Side-chain swaps in a minibinder against a bacterial membrane hydrolase

The target is a bacterial membrane-bound metal-dependent hydrolase (DUF457), or possibly one domain of it: MPFTPFHMGPGLLIKSLLHGAFSLMVFGWSQVVMDIQPLLVLLTGSGHLHGFSHTYIGAALLAVFSALSGKYLSELGLFLLGMDPHRNIRISWSVAFLSAAIGTISHVLLDSIMHEDIVPFFPLSADNGLLHIISVSALHEVCLYSGAVGAVIYYTVLGIRKYRELD

The starting design is an 85-residue minibinder: DEEEEREREELRQELIRFAKEWANEGSEMSIMLAIINTLIIMKIDFMPDSLLAYKKLLEEVKKYKDDPEKVLTVLFIYLMAALDD

This is the structural model for those sequences.
């Protein structure tokens, strides 16, 4: 699955709080990058579904890759989708790295709650202390509501900005 | 001008009709499509030159309307792009 929609709920909340310091496009790209290993396992039938890419060390390394590739891919995507005429579509390196790091690390965090095969602190520990601390259903609800709260905040801030531009 | 404003409103209303049809259909997928489409429209309403944005969005919705999973993927990408200011 190329997108994991429930991971994007918290992303929208973070966007609503960090505004221009955070890029949803780079964050979304990092989710795709994190799912490459599971996708390769499904396509080839070999390897571990959640291997090193789903450790915090692996996530940190993939955050670097996601930022380096994602800055340019996201800028291209914003251009192709017609966002250029309304704002600067350039994503600074600091925004790209922050958004990618939040993306890969939060991906491991959320997946640690759901998946037995994730060992997030490998090689330092074999433990997954977050596994099923809440039900998968509850986790999906938390992610959904974080997205809803994020949407409310985002559009409230947008409305306030519009009002200030008119005064 | 008045012709351009009329065209923009026509495109906006057509997109709203898609959102209403999805909401009336009532499945989880259709409700998700309706919500995401509505959030995108709300953001485009804040954009100074919204005619092109409405044209591009409507073009993509019409292109993939018969494949709900592809429409969802496209709308999700549009949502991320629209909100990434």
């Amino acid at each position: 699955m190329p997108f994991t929609p429930f991971h994007m709920g918290p992303g929208l909340l973070i966007k609503s709080l960090l505004h221009g310091a955070f890029s949803l496009m780079v964050f979304g790209w990092s989710q795709v990058v994190m799912d490459i290993q599971p996708l390769l396992v499904l396509l080839t039938g070999s390897g571990h579904l959640h291997g090193f890419s789903h450790t915090y060390i692996g996530a940190a390394l993939l955050a670097v890759f996601s930022a380096l590739s994602g800055k340019y891919l996201s800028e291209l995507g914003l251009f192709l989708l017609g966002m250029d005429p309304h704002r600067n579509i350039r994503i600074s390196w600091s925004v790209a790295f922050l958004s990618a790091a939040i993306g890969t690390i939060s991906h491991v965090l959320l997946d640690s709650i759901m998946h037995e095969d994730i060992v997030p602190f490998f090689p330092l520990s074999a433990d997954n202390g977050l596994l099923h601390i809440i039900s998968v259903s509850a986790l999906h609800e938390v992610c959904l509501y974080s997205g809803a709260v994020g949407a409310v905040i985002y559009y409230t801030v947008l409305g306030i900005r519009k009002y200030r531009e008119l005064d | 001008d008045e012709e351009e404003e009329r065209e923009r409103e026509e495109l906006r209303q057509e997109l709203i009709r898609f959102a209403k049809e999805w909401a009336n259909e009532g499945s989880e997928m259709s409700i998700m499509l309706a919500i995401i489409n509505t959030l995108i429209i709300m953001k485009i309403d804040f954009m100074p030159d919204s005619l092109l944005a409405y044209k591009k969005l409507l073009e993509e919705v019409k292109k993939y309307k018969d494949d709900p999973e592809k429409v969802l993927t496209v709308l999700f990408i549009y949502l991320m792009a629209a909100l990434d200011d």

The site on the target has several parts: F3, P5 and M8 near the amino terminus; K15 and the stretch from S23 to M25; a helix end and loop running from L80 to R87; and a helix bearing Y154, Y155, L158 and K162. The binder meets them mainly through its second and fourth helices.

All structures and outcomes here are computed, with each verdict resting on a model's assessment of the interface and none on an experiment. Each mutant is compared with the reference, the best design so far, which is initially the starting design.

The first mutant, A to Q at position 81 in helix 4, is predicted to bind about as well as the reference. Alanine touches target M83 and makes a backbone hydrogen bond to R87, whereas glutamine lies against target M25, L78 and L81. One set of contacts seems to pay for the other, and the swap is not kept.

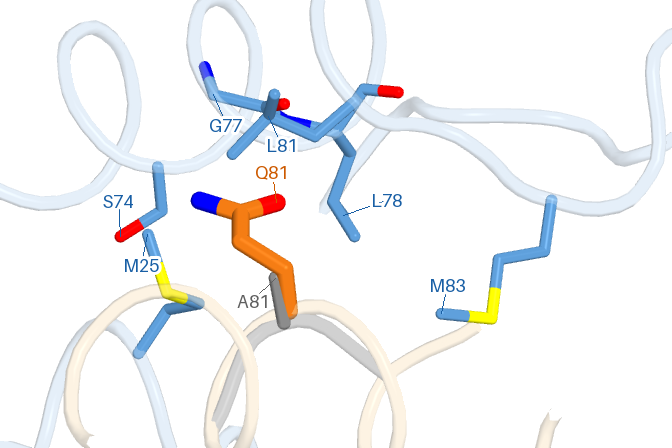
A to Q at position 81, with the old side chain gray, the new one orange, and target residues including M25, L78, L81 and M83 blue. These views use one predicted model apiece and draw its polar contacts as dashes; only those that persist from model to model count as bonds in the text.

L to E at position 39, in helix 2, is disfavored by the calculation. The backbone hydrogen bond to target Y155 survives, but the side chain no longer rests against that tyrosine. A carboxylate is probably a poor substitute for leucine beside an aromatic ring.

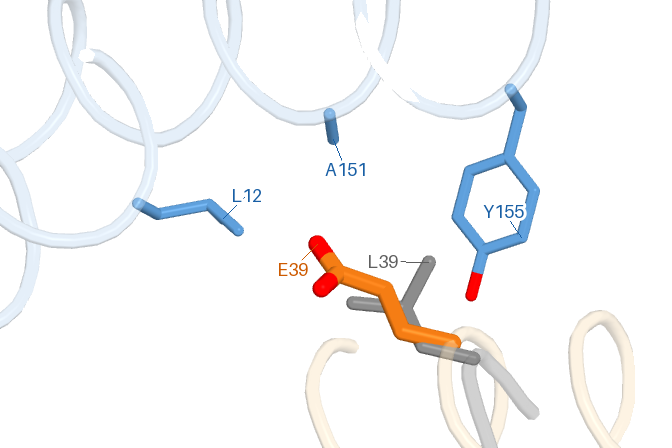
L to E at position 39, beside target L12, A151 and Y155.

Combining F to E at position 46 with M to L at position 47 makes the design far less likely to bind, by the model. At the end of helix 2, F46 covers target L158, G159 and K162, while glutamate offers only a salt bridge to K162. Loop residue 47 moves from target H86 to target D84. Lost nonpolar cover is a plausible cause, though neither swap is tested alone.

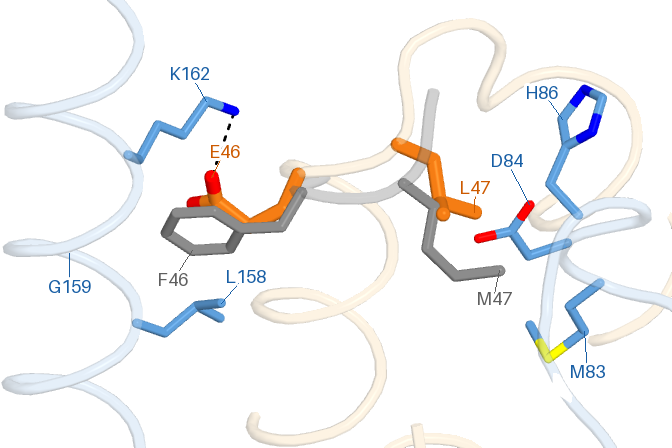
F to E at position 46 and M to L at position 47, with target D84, H86, L158, G159 and K162.

With D to L at position 84, at the end of helix 4, predicted binding is worse. Aspartate forms a salt bridge with target K15 and hydrogen bonds with S23 and the backbone of L24 and M25. A leucine side chain can make none of these, which may be why the pose shifts and it settles against target Y154.

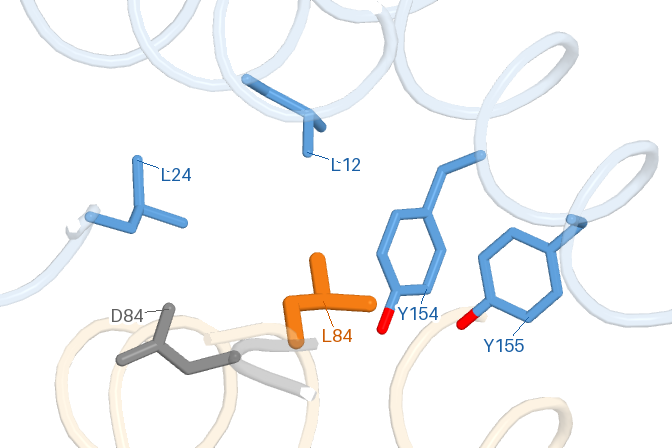
D to L at position 84, with the old binder laid onto the new pose near target L12, L24, Y154 and Y155.

I to L at position 44, in helix 2, is strongly favored by the calculation and gives a new reference. Isoleucine has no steady partner, but leucine reaches target M83. Binder M47 joins it there, A53 meets target G82, and D49 gains a hydrogen bond to target H86, while the binder's tail loses backbone bonds to target K15 and R87. Moving the side-chain branch farther from the backbone may let this whole region fit the target loop more closely.

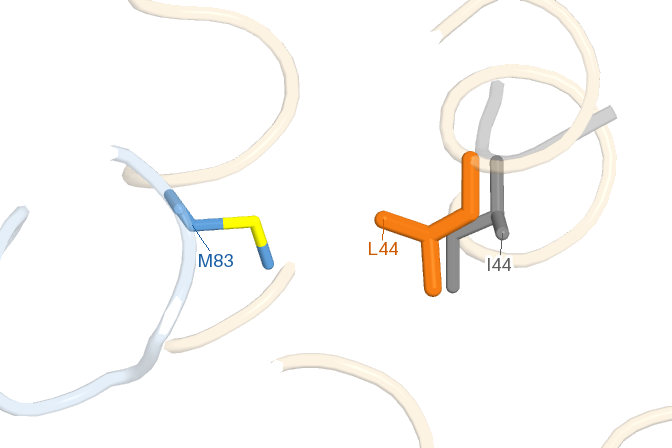
I to L at position 44, next to target M83.

A mutant with D to H at position 49 and L to S at position 83 is predicted to bind far worse than the new reference. Histidine, in the loop after helix 2, loses the hydrogen bond to target H86 and only grazes target M83. In helix 4, serine gives up leucine's hold on target L24 and Y154 for a backbone bond to K15, and binder D85 loses its salt bridge to that lysine. Either swap could be responsible.

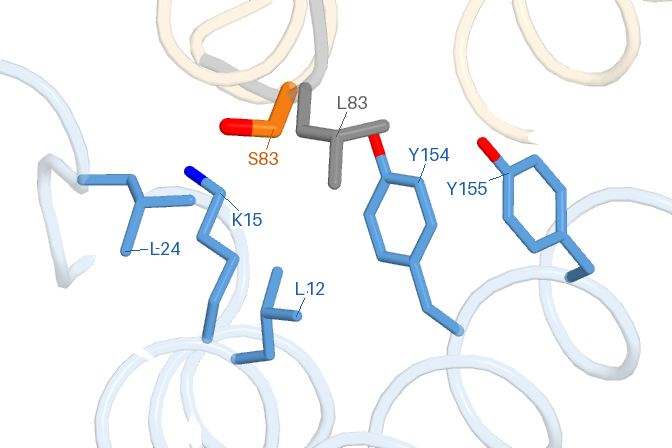
L to S at position 83, among target L12, K15, L24, Y154 and Y155.

M to V at position 42, in helix 2, together with L to Y at position 83 is strongly disfavored. Valine still touches target Y155. The new tyrosine contacts target L12, Y154 and Y155, hydrogen bonding to the last, but leaves L24, and binder L39 and K43 stop packing against Y155. A bulky polar ring, a shorter residue 42, or both may unsettle helix 2.

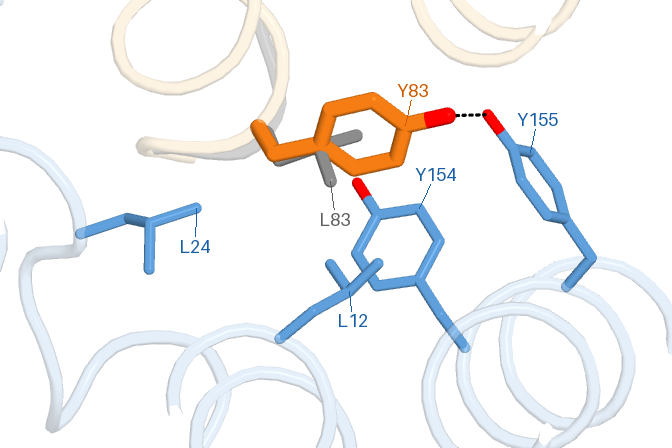
L to Y at position 83, with target L12, L24, Y154 and Y155.

After L to K at position 44 and I to K at position 77, the model finds binding far less likely. Residue 44 loses target M83, as do binder M47 and A53, and residue 77 in helix 4 turns from target F3 to L81. Both swaps bring charge to nonpolar surfaces, which probably explains the result, although their shares are unknown.

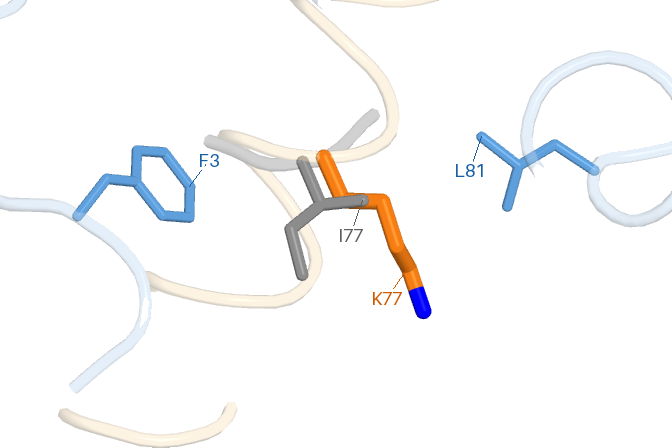
I to K at position 77, with target F3 and L81.

F to W at position 76 and Y to W at position 78, both in helix 4, leave predicted binding about the same, and neither is kept. W76 stays on target F3, P5 and M8 and adds a hydrogen bond to the F3 backbone, while W78 retains target L81 and M83. Binder L44 loses its contact with that methionine, so either the gains offset the loss or this contact is only part of leucine's benefit.

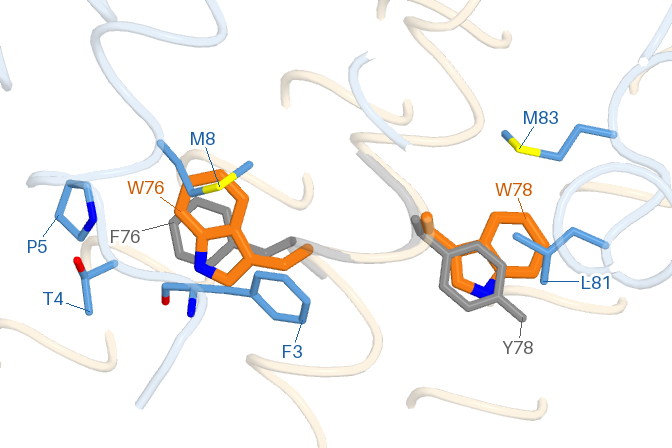
F to W at position 76 and Y to W at position 78, with target F3, P5, M8, L81 and M83.

The mutant pairing F to M at position 76 with D to A at position 85 is predicted to bind better, and both swaps join L44 in the reference. Phenylalanine spans target F3, T4, P5 and M8, of which methionine keeps only M8. The terminal alanine gives up a salt bridge to target K15 and a hydrogen bond to Y154, and merely brushes target M83 and I89. These diminished contacts do not explain the gain.

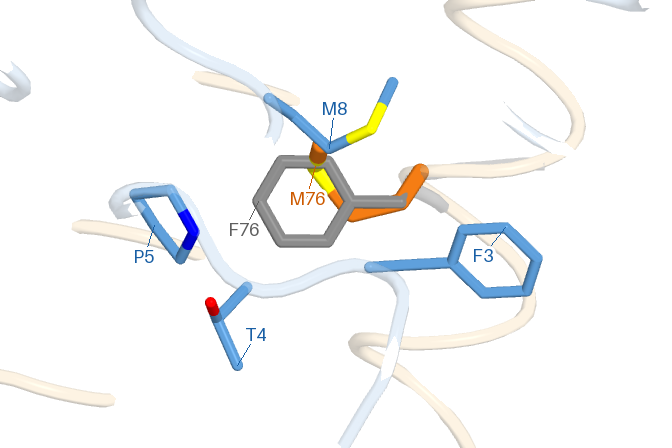
F to M at position 76, beside target F3, T4, P5 and M8.

E to K at position 10 with Y to F at position 78 is neither favored nor disfavored, so the reference stands. Residue 10, in helix 1, makes no lasting contact in either form. Phenylalanine lies against target L81 and M83 as tyrosine does, suggesting that the hydroxyl is dispensable.

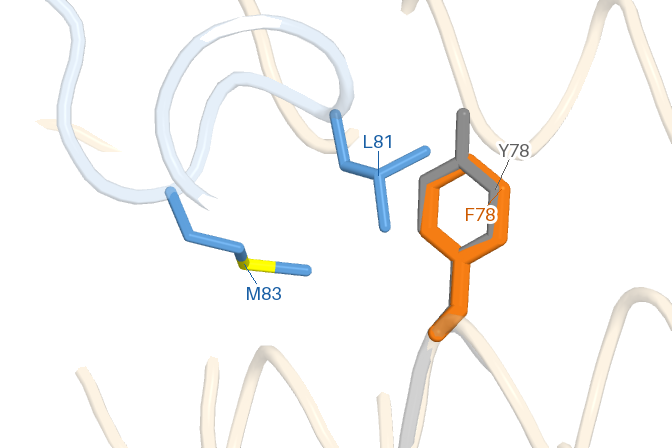
Y to F at position 78, with target L81 and M83.

With K to N at position 56 and L to F at position 83, the design is about as likely to bind, by the model, and is not carried forward. In helix 3, asparagine preserves the hydrogen bond to the backbone of target L80 and adds one to L81. Phenylalanine keeps target L24 and Y154 and extends to L12, K15 and Y155. There appears to be room for a nonpolar ring, with no evident reward.

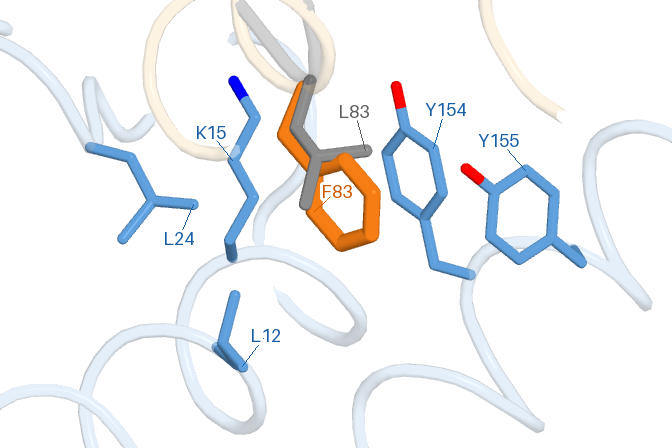
L to F at position 83, among target L12, K15, L24, Y154 and Y155.

L to M at position 83 plus A to D at position 85 is predicted to bind worse. Methionine retains leucine's contacts with target L24 and Y154 and adds L12. Aspartate, like alanine, only skims target M83 and I89. The contacts offer no clear cause, though the result would fit a cost for restoring the terminal aspartate.

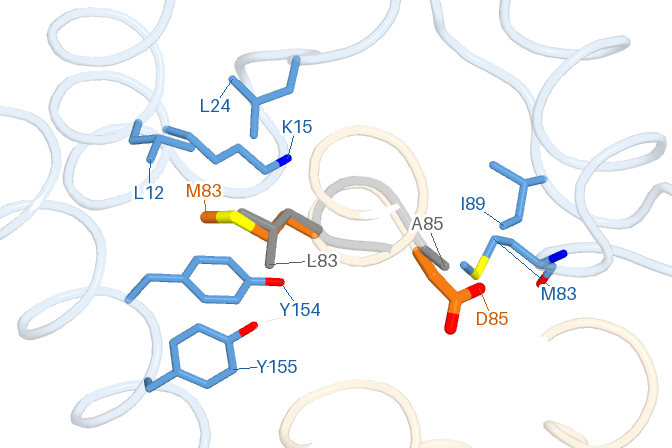
L to M at position 83 and A to D at position 85, with target L12, L24, M83, I89 and Y154.

K to R at position 43, in helix 2, makes little difference to the calculation, and lysine stays. Both residues hydrogen bond to target Y154 and lie along Y155, with arginine trading contact with L158 for packing against Y154. Either long basic side chain seems to serve.

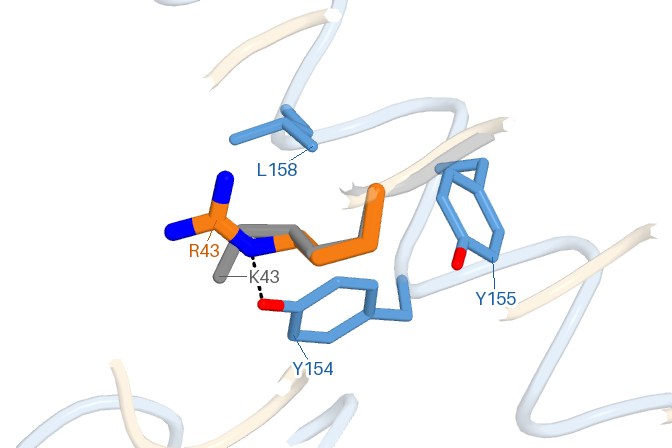
K to R at position 43, beside target Y154, Y155 and L158.

E to K at position 7 and V to I at position 74 together leave the prediction essentially unchanged, and are not retained. These positions, in helices 1 and 4, have no steady contact with the target before or after, which probably accounts for the indifference.

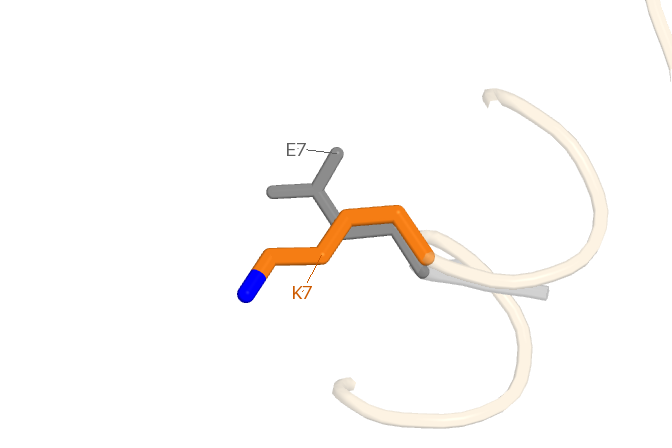
E to K at position 7, with no target residue near enough to be drawn.

When K to R at position 43 is combined with M to F at position 76, predicted binding stays level and the reference is unchanged. Arginine again engages target Y154 and Y155, and phenylalanine regains target F3, T4 and P5. Since arginine alone is neutral, M and F appear interchangeable at position 76. By inference, the earlier paired gain owes more to alanine at position 85.

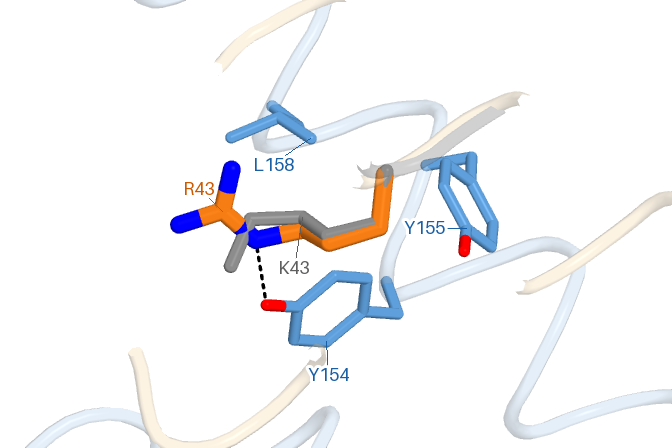
K to R at position 43, with target Y154, Y155 and L158.

D to K at position 49 with A to K at position 82 is strongly disfavored by the calculation. Residue 49 loses its light contact with target P85 and H86. In helix 4, alanine rests on target M83, whereas lysine hydrogen bonds to the backbone of target L81. Binder L44 and M47 also come away from M83, so the long charged side chain may disrupt that cluster, although the swap at 49 could contribute.

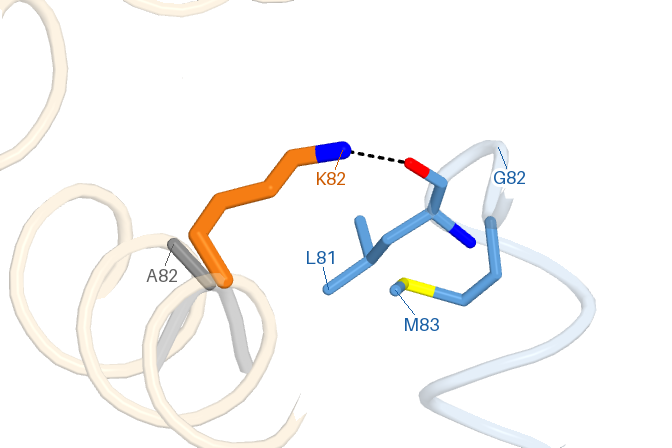
A to K at position 82, near target L81, G82 and M83.

The best design of the series is predicted to bind far better than the start, and the model is confident of its interface. It carries I to L at position 44, F to M at position 76 and D to A at position 85.

Its sequence is: DEEEEREREELRQELIRFAKEWANEGSEMSIMLAIINTLIIMKLDFMPDSLLAYKKLLEEVKKYKDDPEKVLTVLMIYLMAALDA

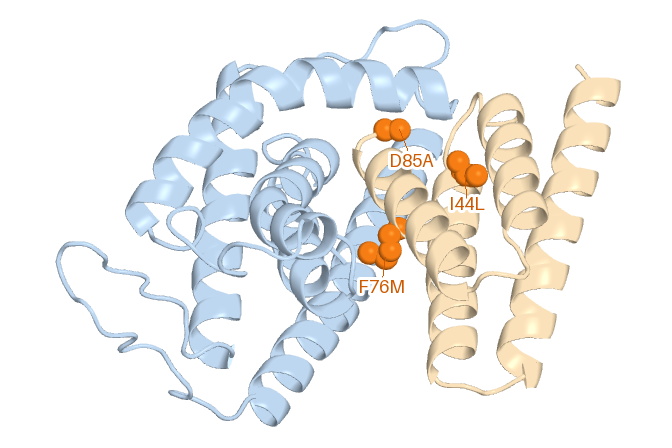
The final complex, with the target pale blue, the binder pale orange, and side chains that differ from the start as orange spheres.

The predictions favor a binder that covers the target's nonpolar patches and supplies a well-placed acid. Around target M83, they favor leucine at binder position 44, in a cluster with M47, A53 and the small A82. Along the target helix from Y154 to K162, they favor nonpolar L39 and F46 on the binder, with lysine or arginine at 43. The acid is binder D84, whose carboxylate suits target K15, S23 and the adjoining backbone, while alanine appears preferable to a second aspartate at 85.

There is latitude at binder position 76 for M, F or W, at 78 for an aromatic ring, and at 83 for L or F. The calculation argues against glutamate at 39 and leucine at 84. On the less certain evidence of paired swaps, it also argues against charge at 44, 46, 77 or 82, serine or tyrosine at 83, and histidine or lysine in place of D49. Added contacts alone are a poor guide to what the predictions favor on this target.